Interviewer: The target is a bacterial STAS domain-containing protein: MTIDTAITQKENETEIMITGELDEQGAEQLKEAFTALLAQAPTVVKINLIGTEIMGSSAIGKILLFYKNFTVGGGRLSVINLAPHLLELFKELKLDSLFPIVGR

The starting antibody Fv, numbered sequentially along each chain, is: VH: QVQLQQSGAELVRAGSSVKMSCKASGYDFEFSIMNWVKQRPGQGLEWIGYIMVIVDLVSYNEKFKGKTTLTVDRSSSTAYMQLRSLTSEDAAVYFCARADFFGSPYLTRAMESWGQGTTLTVSS VL: DIQMTQTTSSLSASLGDRVTISCRASQDIDKNLNWYQQKPDGTVKLLIYYASSLHSGVPSRFSGSGSGTDYSLTISNLEHEDIATYFCQQARRFPRTFGGGTKLEIK

Structure prediction before any mutation:
């Protein structure tokens, strides 16, 4: 129903680990977490999807909105630990041309 | 409420270029995928490609990669398609058609709202 | 590329009839099949997406079915406004491809 986010900072890298279902409600929670993350002015962000099996197009849209806002300031984004079906979806949409994506 | 208003008919000489527009209203332009579709009389419909507006990401049908360029202007909520090196094969009606990227995943794969079409005639 | 075939190019029927328009894909598209209506004035509307899901605002007399490679659009209780050409389109792979269309006329 909802998601949990865990943010860790190591050296010059911030990781946000997302656990739960990224349906429409999860996507709105993700947007809120991304807004808070941007306020911290990170330079490198990894989105860790090890805990996510279900992702709708709304959540993908929130990731793309974050990407746009983050890279305007020179930030670098990557997405890691994608389940196989999500990796295939991201590649179909050519999102790997925008930022590195890594499967589990 | 969604409206896609396309630019008017064009009569253009073979060998030249044309740029047509698709002005969007009634939805958040940034969160959409704009498709372009070609229709020649008696030959049905061909998907040209799309542009994912939020990140300016373009995907072309290989058949059209050297022929077309897709762009957007966010300040005017307008999508553009340029066709180059026109031949008689390019004479057609061209549609813009949008999908809501934040909608249902299956509906995102469809062309939910269509413009009225722009007729292109190519003269020798 | 996935080829989409609508073997019936034109169809004539009477008001109130029930008609079925067929569409075949050259390979399995796993219900990633959409139906569009193009009116004589050239306007295009989405009718059905994902083989059987009715788009918002489309009359319930339109329905879609099928799986694998074989799909159909059914129009019940034909009305004058149903005079149009109907196209199927696969959304399984890029490039998106369309059937050749079926023109429906009402006697």
């Amino acid at each position: 129903m909802t998601i949990d986010t865990a943010i860790t900072q190591k050296e010059n890298e911030t990781e946000i680990m997302i656990t739960g279902e990224l349906d429409e409600q999860g996507a709105e929670q993700l947007k809120e977490a991304f807004t808070a993350l941007l306020a911290q002015a990170p330079t490198v962000v990894k989105i860790n999807l090890i805990g996510t099996e279900i992702m709708g197009s709304s959540a993908i849209g929130k990731i793309l909105l974050f990407y746009k806002n983050f890279t305007v300031g020179g930030g670098r984004l990557s997405v890691i630990n994608l389940a196989p079906h999500l990796l295939e979806l991201f590649k179909e949409l050519k999102l790997d041309s925008l930022f590195p994506i890594v499967g589990r | 409420q969604v409206q896609l208003q396309q630019s008017g008919a064009e009569l253009v000489r073979a060998g030249s270029s044309v740029k047509m527009s698709c002005k969007a209203s009634g939805y958040d332009f940034e969160f959409s995928i704009m498709n372009w579709v070609k229709q020649r009389p008696g030959q049905g419909l061909e998907w040209i490609g799309y542009i994912m507006v939020i990140v300016d990401l373009v995907s072309y049908n290989e058949k059209f990669k050297g022929k077309t360029t897709l762009t957007v202007d966010r300040s005017s909520s307008t999508a553009y398609m340029q066709l180059r090196s026109l031949t008689s094969e390019d004479a057609a009606v061209y549609f813009c058609a949008r999908a809501d990227f934040f909608g249902s995943p299956y509906l995102t794969r469809a062309m939910e709202s269509w413009g009225q079409g722009t007729t292109l005639t190519v003269s020798s | 590329d996935i080829q989409m075939t609508q073997t019936t190019s034109s169809l004539s029927a009477s008001l109130g009839d029930r008609v079925t328009i067929s569409c075949r894909a050259s390979q399995d598209i796993d219900k990633n099949l959409n139906w569009y209506q193009q009116k004589p004035d050239g306007t295009v509307k989405l009718l059905i997406y994902y083989a059987s899901s009715l788009h918002s605002g489309v009359p319930s007399r339109f329905s879609g079915s099928g799986s694998g490679t074989d799909y159909s659009l059914t129009i019940s209780n034909l009305e004058h406004e149903d005079i149009a050409t109907y196209f199927c389109q696969q959304a399984r792979r890029f490039p998106r491809t369309f059937g050749g269309g079926t023109k429906l006329e009402i006697k």

Designer: Every structure and binding verdict here comes from computation rather than measurement.

Interviewer: Does light p.Arg92Ser give the target a stronger partner than the starting design?

Designer: No, an equivalent one is predicted. Arginine and serine both only graze target Glu92, so the lost charge seems to matter little. Arginine stays.

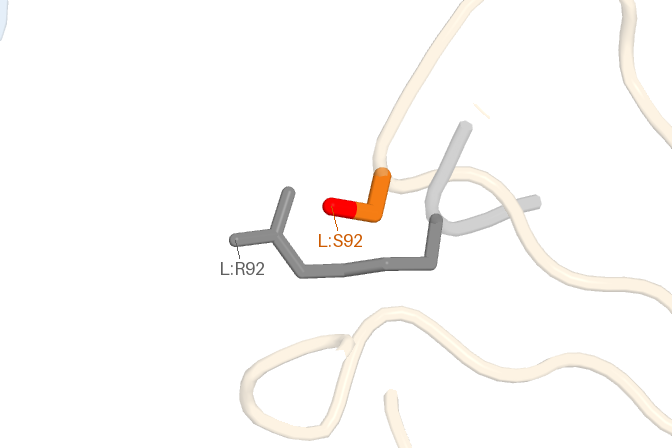
Light p.Arg92Ser, with the old side chain gray and the new orange; target residues, blue in close-ups, are too distant to appear here. Each close-up shows one of several predicted models, with close polar atoms joined by dashes; the text counts only contacts that most of the models share.

Interviewer: Do heavy p.Leu57Arg and light p.Phe94Tyr together enhance binding?

Designer: No, they reduce predicted binding. Heavy Leu57 rests against target Lys94 and Leu98, and light Phe94 against target Glu92. The variant cannot be placed reliably. Arginine might be repelled by that lysine, but either change could be responsible.

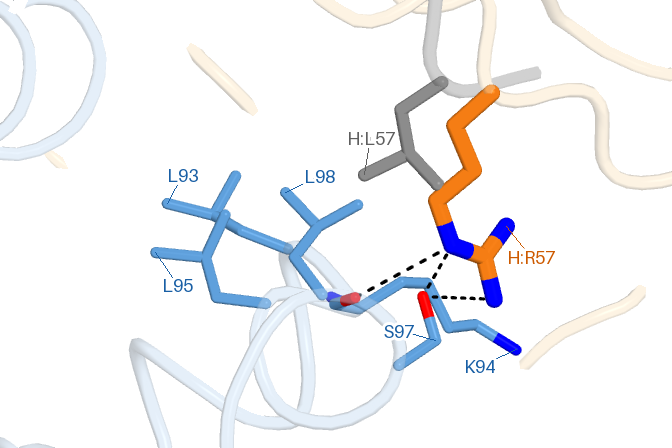
Heavy p.Leu57Arg near target Lys94 and Leu98.

Interviewer: How do heavy p.Leu57Tyr and light p.Arg96Tyr alter the interaction?

Designer: The modelled interaction is diminished, again without a dependable pose. Tyrosine may be too bulky for the leucine's spot, while light Arg96 gives up a positive charge near target Glu92. Neither pair is kept.

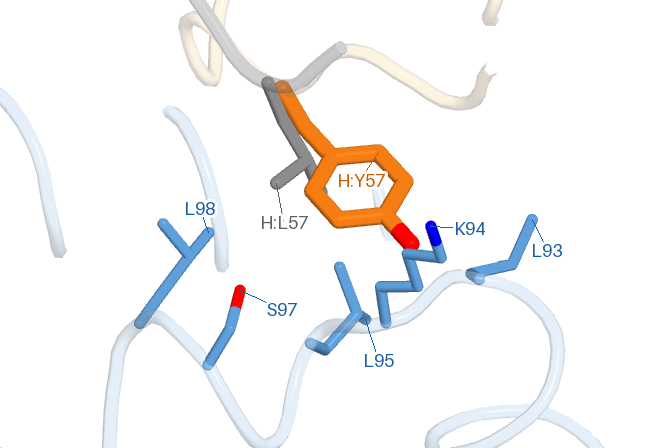
Heavy p.Leu57Tyr overlaid on the earlier pose, near target Lys94 and Leu98.

Interviewer: Would heavy p.Phe102Leu with heavy p.Ser104Ala make a stronger partner?

Designer: No, a weaker one, by prediction. Phe102 lies against target Ser58 and Gly61, while Ser104 has no lasting contact. A flat ring may cover those small residues better than leucine, though the variant's placement is too uncertain to tell.

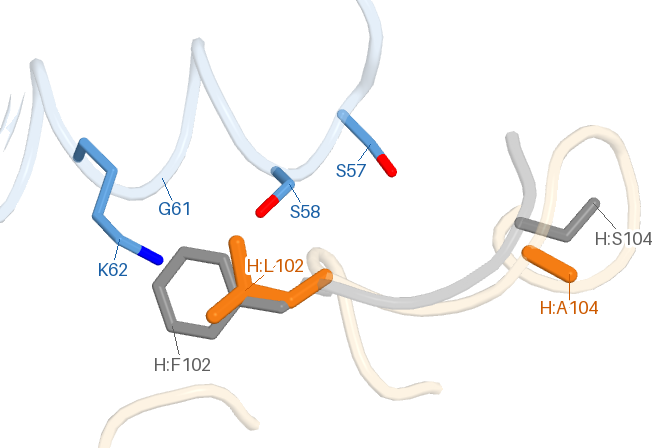
Heavy p.Phe102Leu and p.Ser104Ala overlaid on the earlier pose, near target Ser58 and Gly61.

Interviewer: Does heavy p.Met52Ile enhance binding?

Designer: Yes, it enhances predicted binding and becomes the running best. Both side chains only brush target Leu64, Leu93 and Leu95. The gains are elsewhere: the heavy Phe101 backbone hydrogen-bonds to target Ser58, and heavy Thr108 to target Ser57. Perhaps the stiffer, branched isoleucine helps settle the neighbouring loop.

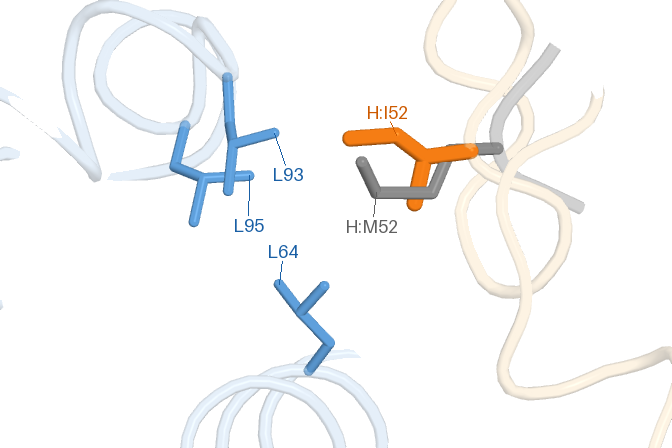
Heavy p.Met52Ile beside target Leu64, Leu93 and Leu95.

Interviewer: How do heavy p.Ile33Asn and p.Phe102Ile affect the interaction?

Designer: It is greatly diminished in the prediction, and no trustworthy pose emerges. Ile33 sits lightly against target Leu93, and Phe102 now skims target Glu24, Ser57 and Ser58. A polar group beside leucine could be costly, as could losing the ring.

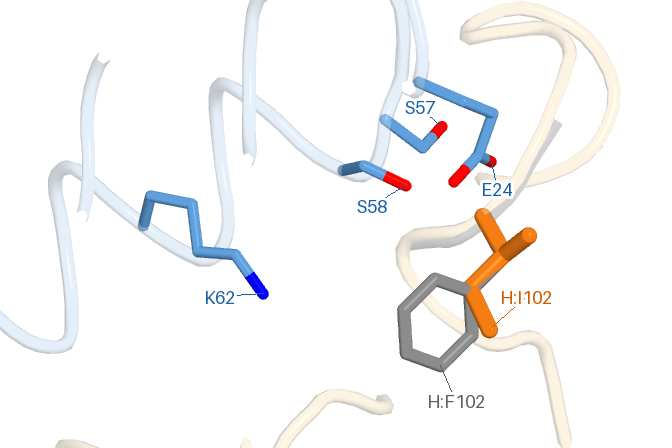
Heavy p.Phe102Ile near target Glu24, Ser57 and Ser58.

Interviewer: Do heavy p.Pro105Ile and p.Thr108Gln give a stronger partner?

Designer: Yes, a much stronger one is predicted, and both carry forward. Where proline hardly reaches the surface, Ile105 nestles against target Gly56, Ser57 and Leu89. Gln108 keeps threonine's hydrogen bond to target Ser57 and also leans against it. Closer packing plausibly outweighs heavy Phe31 leaving target Leu65, but the credit cannot be divided.

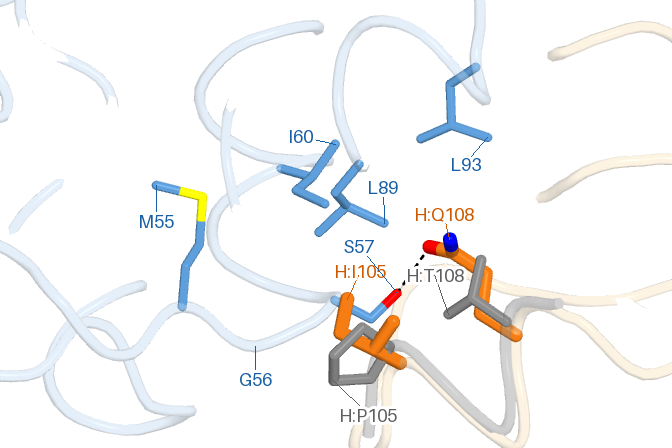
Heavy p.Pro105Ile and p.Thr108Gln near target Gly56, Ser57 and Leu89.

Interviewer: Do heavy p.Ile52His and p.Arg109Pro enhance binding?

Designer: No, they sharply reduce computed binding. His52 keeps isoleucine's contact with target Leu93, bonds to its backbone and reaches target Leu64. But proline forfeits Arg109's salt bridge to target Glu92, and heavy Phe101 loses its hold on target Ser58, Gly61 and Leu64. The new contacts apparently cannot compensate.

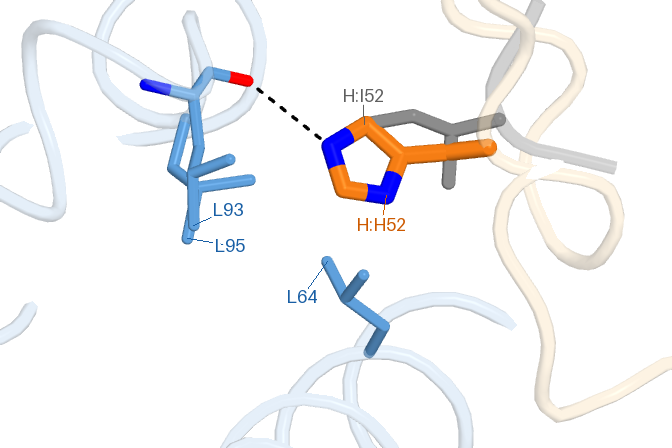
Heavy p.Ile52His beside target Leu64, Leu93 and Leu95.

Interviewer: What does heavy p.Phe101Ile alone do to the interaction?

Designer: The predicted interaction is greatly diminished. Phenylalanine spans target Ser57, Ile60, Gly61 and Leu64, with its backbone bonded to target Ser58. Isoleucine engages only Gly61, and heavy Gly103 and Gln108 lose their hydrogen bonds to Ser57. The broad ring seems to anchor the whole CDR-H3 loop on this helix.

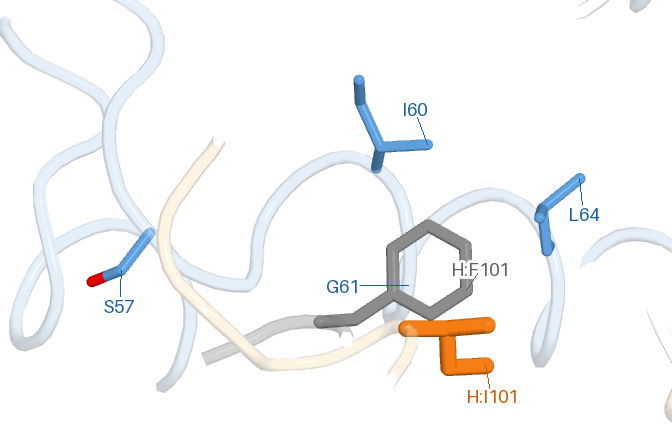
Heavy p.Phe101Ile against target Ser57, Ile60, Gly61 and Leu64.

Interviewer: Does heavy p.Phe102Tyr give a stronger partner than the running best?

Designer: Yes, a stronger one is expected, and it is kept. Phenylalanine skims target Glu24, Ser57 and Ser58; tyrosine only skims Glu24. Heavy Phe31 regains target Leu65, while heavy Tyr50 and Gly103 lose hydrogen bonds to the target's backbone. These contacts don't explain the gain.

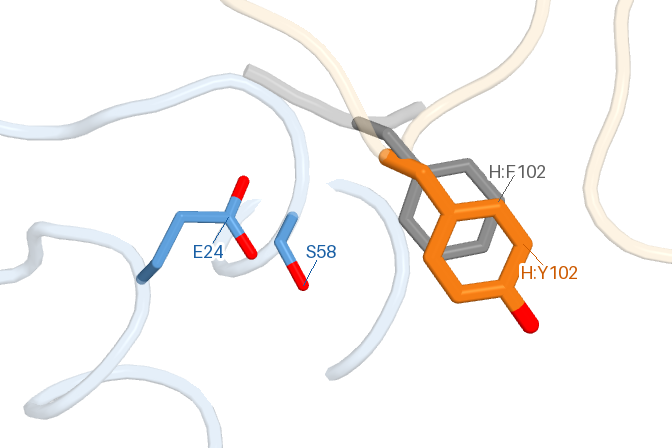
Heavy p.Phe102Tyr near target Glu24 and Ser58.

Interviewer: Does heavy p.Ile105Val enhance binding?

Designer: No, predicted binding is essentially unaltered. The shorter valine still meets target Ser57 but trades target Leu89 for Gly56, and the heavy Gly103 backbone bonds to target Glu24. Either branched side chain seems to fit, and isoleucine stays.

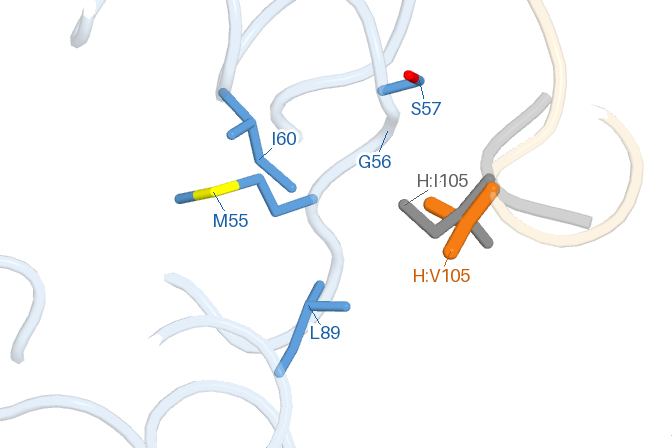
Heavy p.Ile105Val near target Gly56, Ser57 and Leu89.

Interviewer: How do heavy p.Tyr50Gln and p.Phe101Leu alter the interaction?

Designer: It is greatly diminished in the model, with no reliable placement. Tyr50 only grazes target Glu92 and Leu93, whereas Phe101 covers the helix around target Gly61. Losing that ring is the likely problem, given the isoleucine result, though glutamine may contribute.

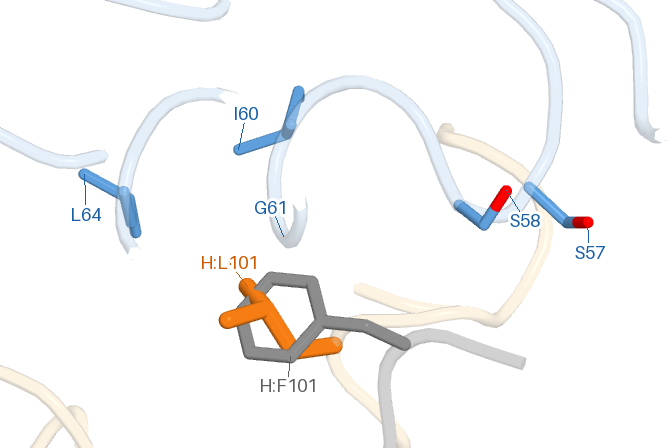
Heavy p.Phe101Leu near target Ser57, Ile60, Gly61 and Leu64.

Interviewer: Would heavy p.Ile52Leu with p.Phe101His make a stronger partner?

Designer: No, a far weaker one is predicted. Leu52 presses on target Leu64, which isoleucine only brushes. His101, however, replaces phenylalanine's broad packing with a backbone bond to target Ser57, and heavy Ile105 and Gln108 lose their grip on that serine. A smaller, polar ring seems a poor substitute, although this round doesn't isolate it.

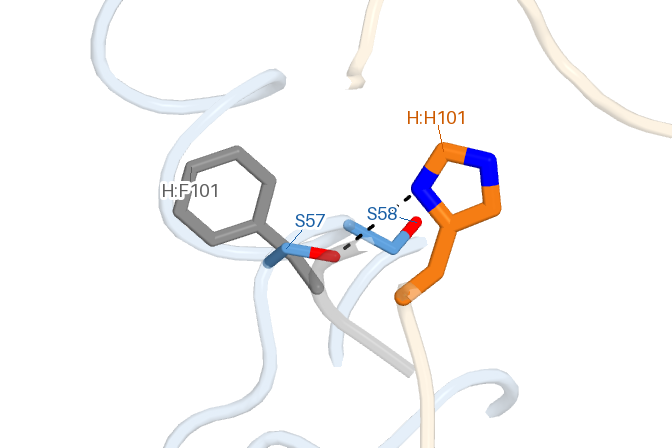
Heavy p.Phe101His near target Ser57 and Ser58, with the old binder overlaid on the new pose.

Interviewer: Do heavy p.Ile54Gln and p.Gln108His enhance binding?

Designer: No, they greatly reduce expected binding. Gln54 keeps isoleucine's contacts with target Leu64 and Leu65 but loses target Gly61. His108 still bonds to target Ser57, yet now lies against target Leu89 and Leu93, and heavy Ile105 slips off Ser57. Both changes set polar groups against leucines, which may be the cost.

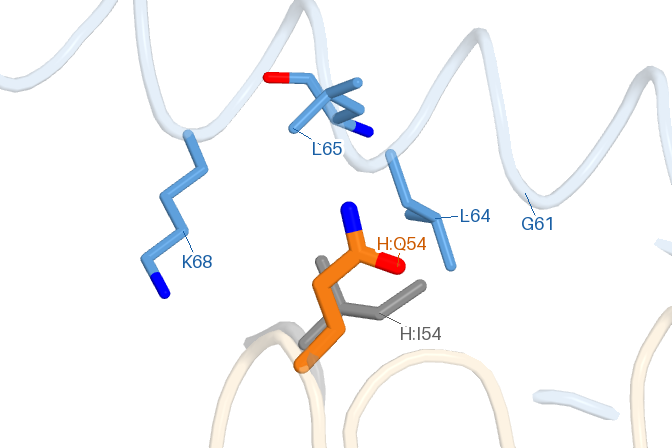
Heavy p.Ile54Gln near target Gly61, Leu64 and Leu65.

Interviewer: How does heavy p.Ile105Val combined with light p.Phe94His alter the interaction?

Designer: The predicted interaction is enhanced, and both carry forward. Light Phe94 merely rests on target Glu92; histidine hydrogen-bonds to its side chain and backbone and touches target Lys94. Val105 holds isoleucine's contacts and adds target Gly56, while heavy Arg109 gains a salt bridge to target Glu88. Since valine alone is neutral, histidine probably makes the difference by suiting this charged patch.

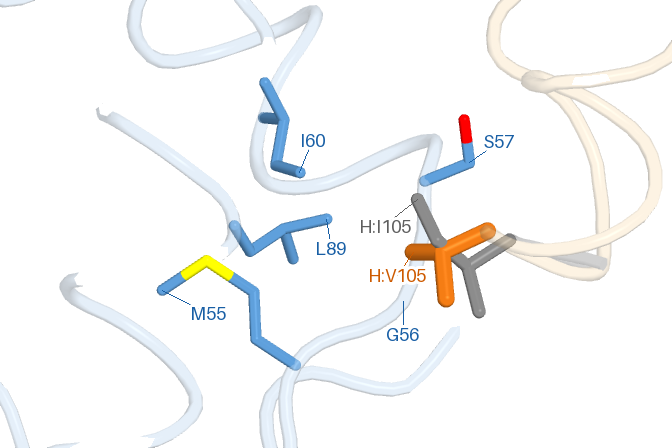
Heavy p.Ile105Val beside target Gly56, Ser57 and Leu89.

Interviewer: Do heavy p.Ile52Glu and p.Val55Ile give a stronger partner?

Designer: No, a far weaker one is predicted, with no credible pose. Ile52 sits against target Leu93, and Val55 against target Leu64, Tyr67 and Leu98. Burying a charge among leucines is probably costly, though the larger residue at 55 could also crowd its site.

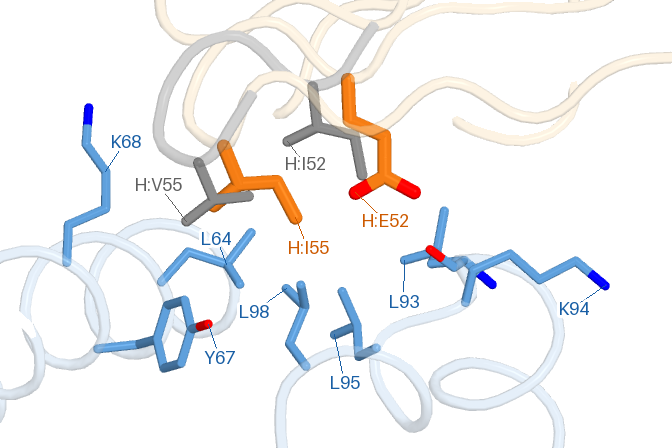
Heavy p.Val55Ile and p.Ile52Glu near target Leu64, Tyr67, Leu93 and Leu98.

Interviewer: Which design is best overall?

Designer: The one carrying heavy p.Met52Ile, p.Phe102Tyr, p.Pro105Val and p.Thr108Gln with light p.Phe94His. It has a confidently modelled interface and is predicted to bind far better than the start: VH: QVQLQQSGAELVRAGSSVKMSCKASGYDFEFSIMNWVKQRPGQGLEWIGYIIVIVDLVSYNEKFKGKTTLTVDRSSSTAYMQLRSLTSEDAAVYFCARADFYGSVYLQRAMESWGQGTTLTVSS VL: DIQMTQTTSSLSASLGDRVTISCRASQDIDKNLNWYQQKPDGTVKLLIYYASSLHSGVPSRFSGSGSGTDYSLTISNLEHEDIATYFCQQARRHPRTFGGGTKLEIK

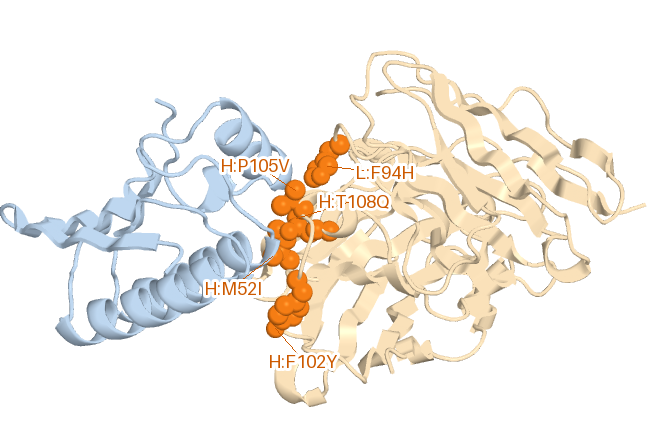
The final complex, target pale blue and binder pale orange, with side chains that differ from the start as orange spheres.

Interviewer: What does this target want from a binder?

Designer: The predictions favor a large nonpolar ring, heavy Phe101, across the target helix from Ser57 to Leu64. Nearby, they favor tyrosine at heavy 102, isoleucine or valine at heavy 105, and a hydrogen-bonding side chain such as heavy Gln108 facing target Ser57.

The target's Leu64, Leu65, Leu93 and Leu98 suit aliphatic partners: heavy Ile52, Ile54, Val55 and Leu57. Its acidic Glu88 and Glu92 suit positive charges and hydrogen-bond donors, namely heavy Arg109 and light Arg92, His94 and Arg96, while heavy Glu30 pairs with target Lys68.

The clearest thing to avoid is replacing heavy Phe101 with something smaller. On less certain evidence from paired changes, the predictions also disfavor polar or charged groups against the leucines, losing the ring at heavy 102, and removing heavy Arg109.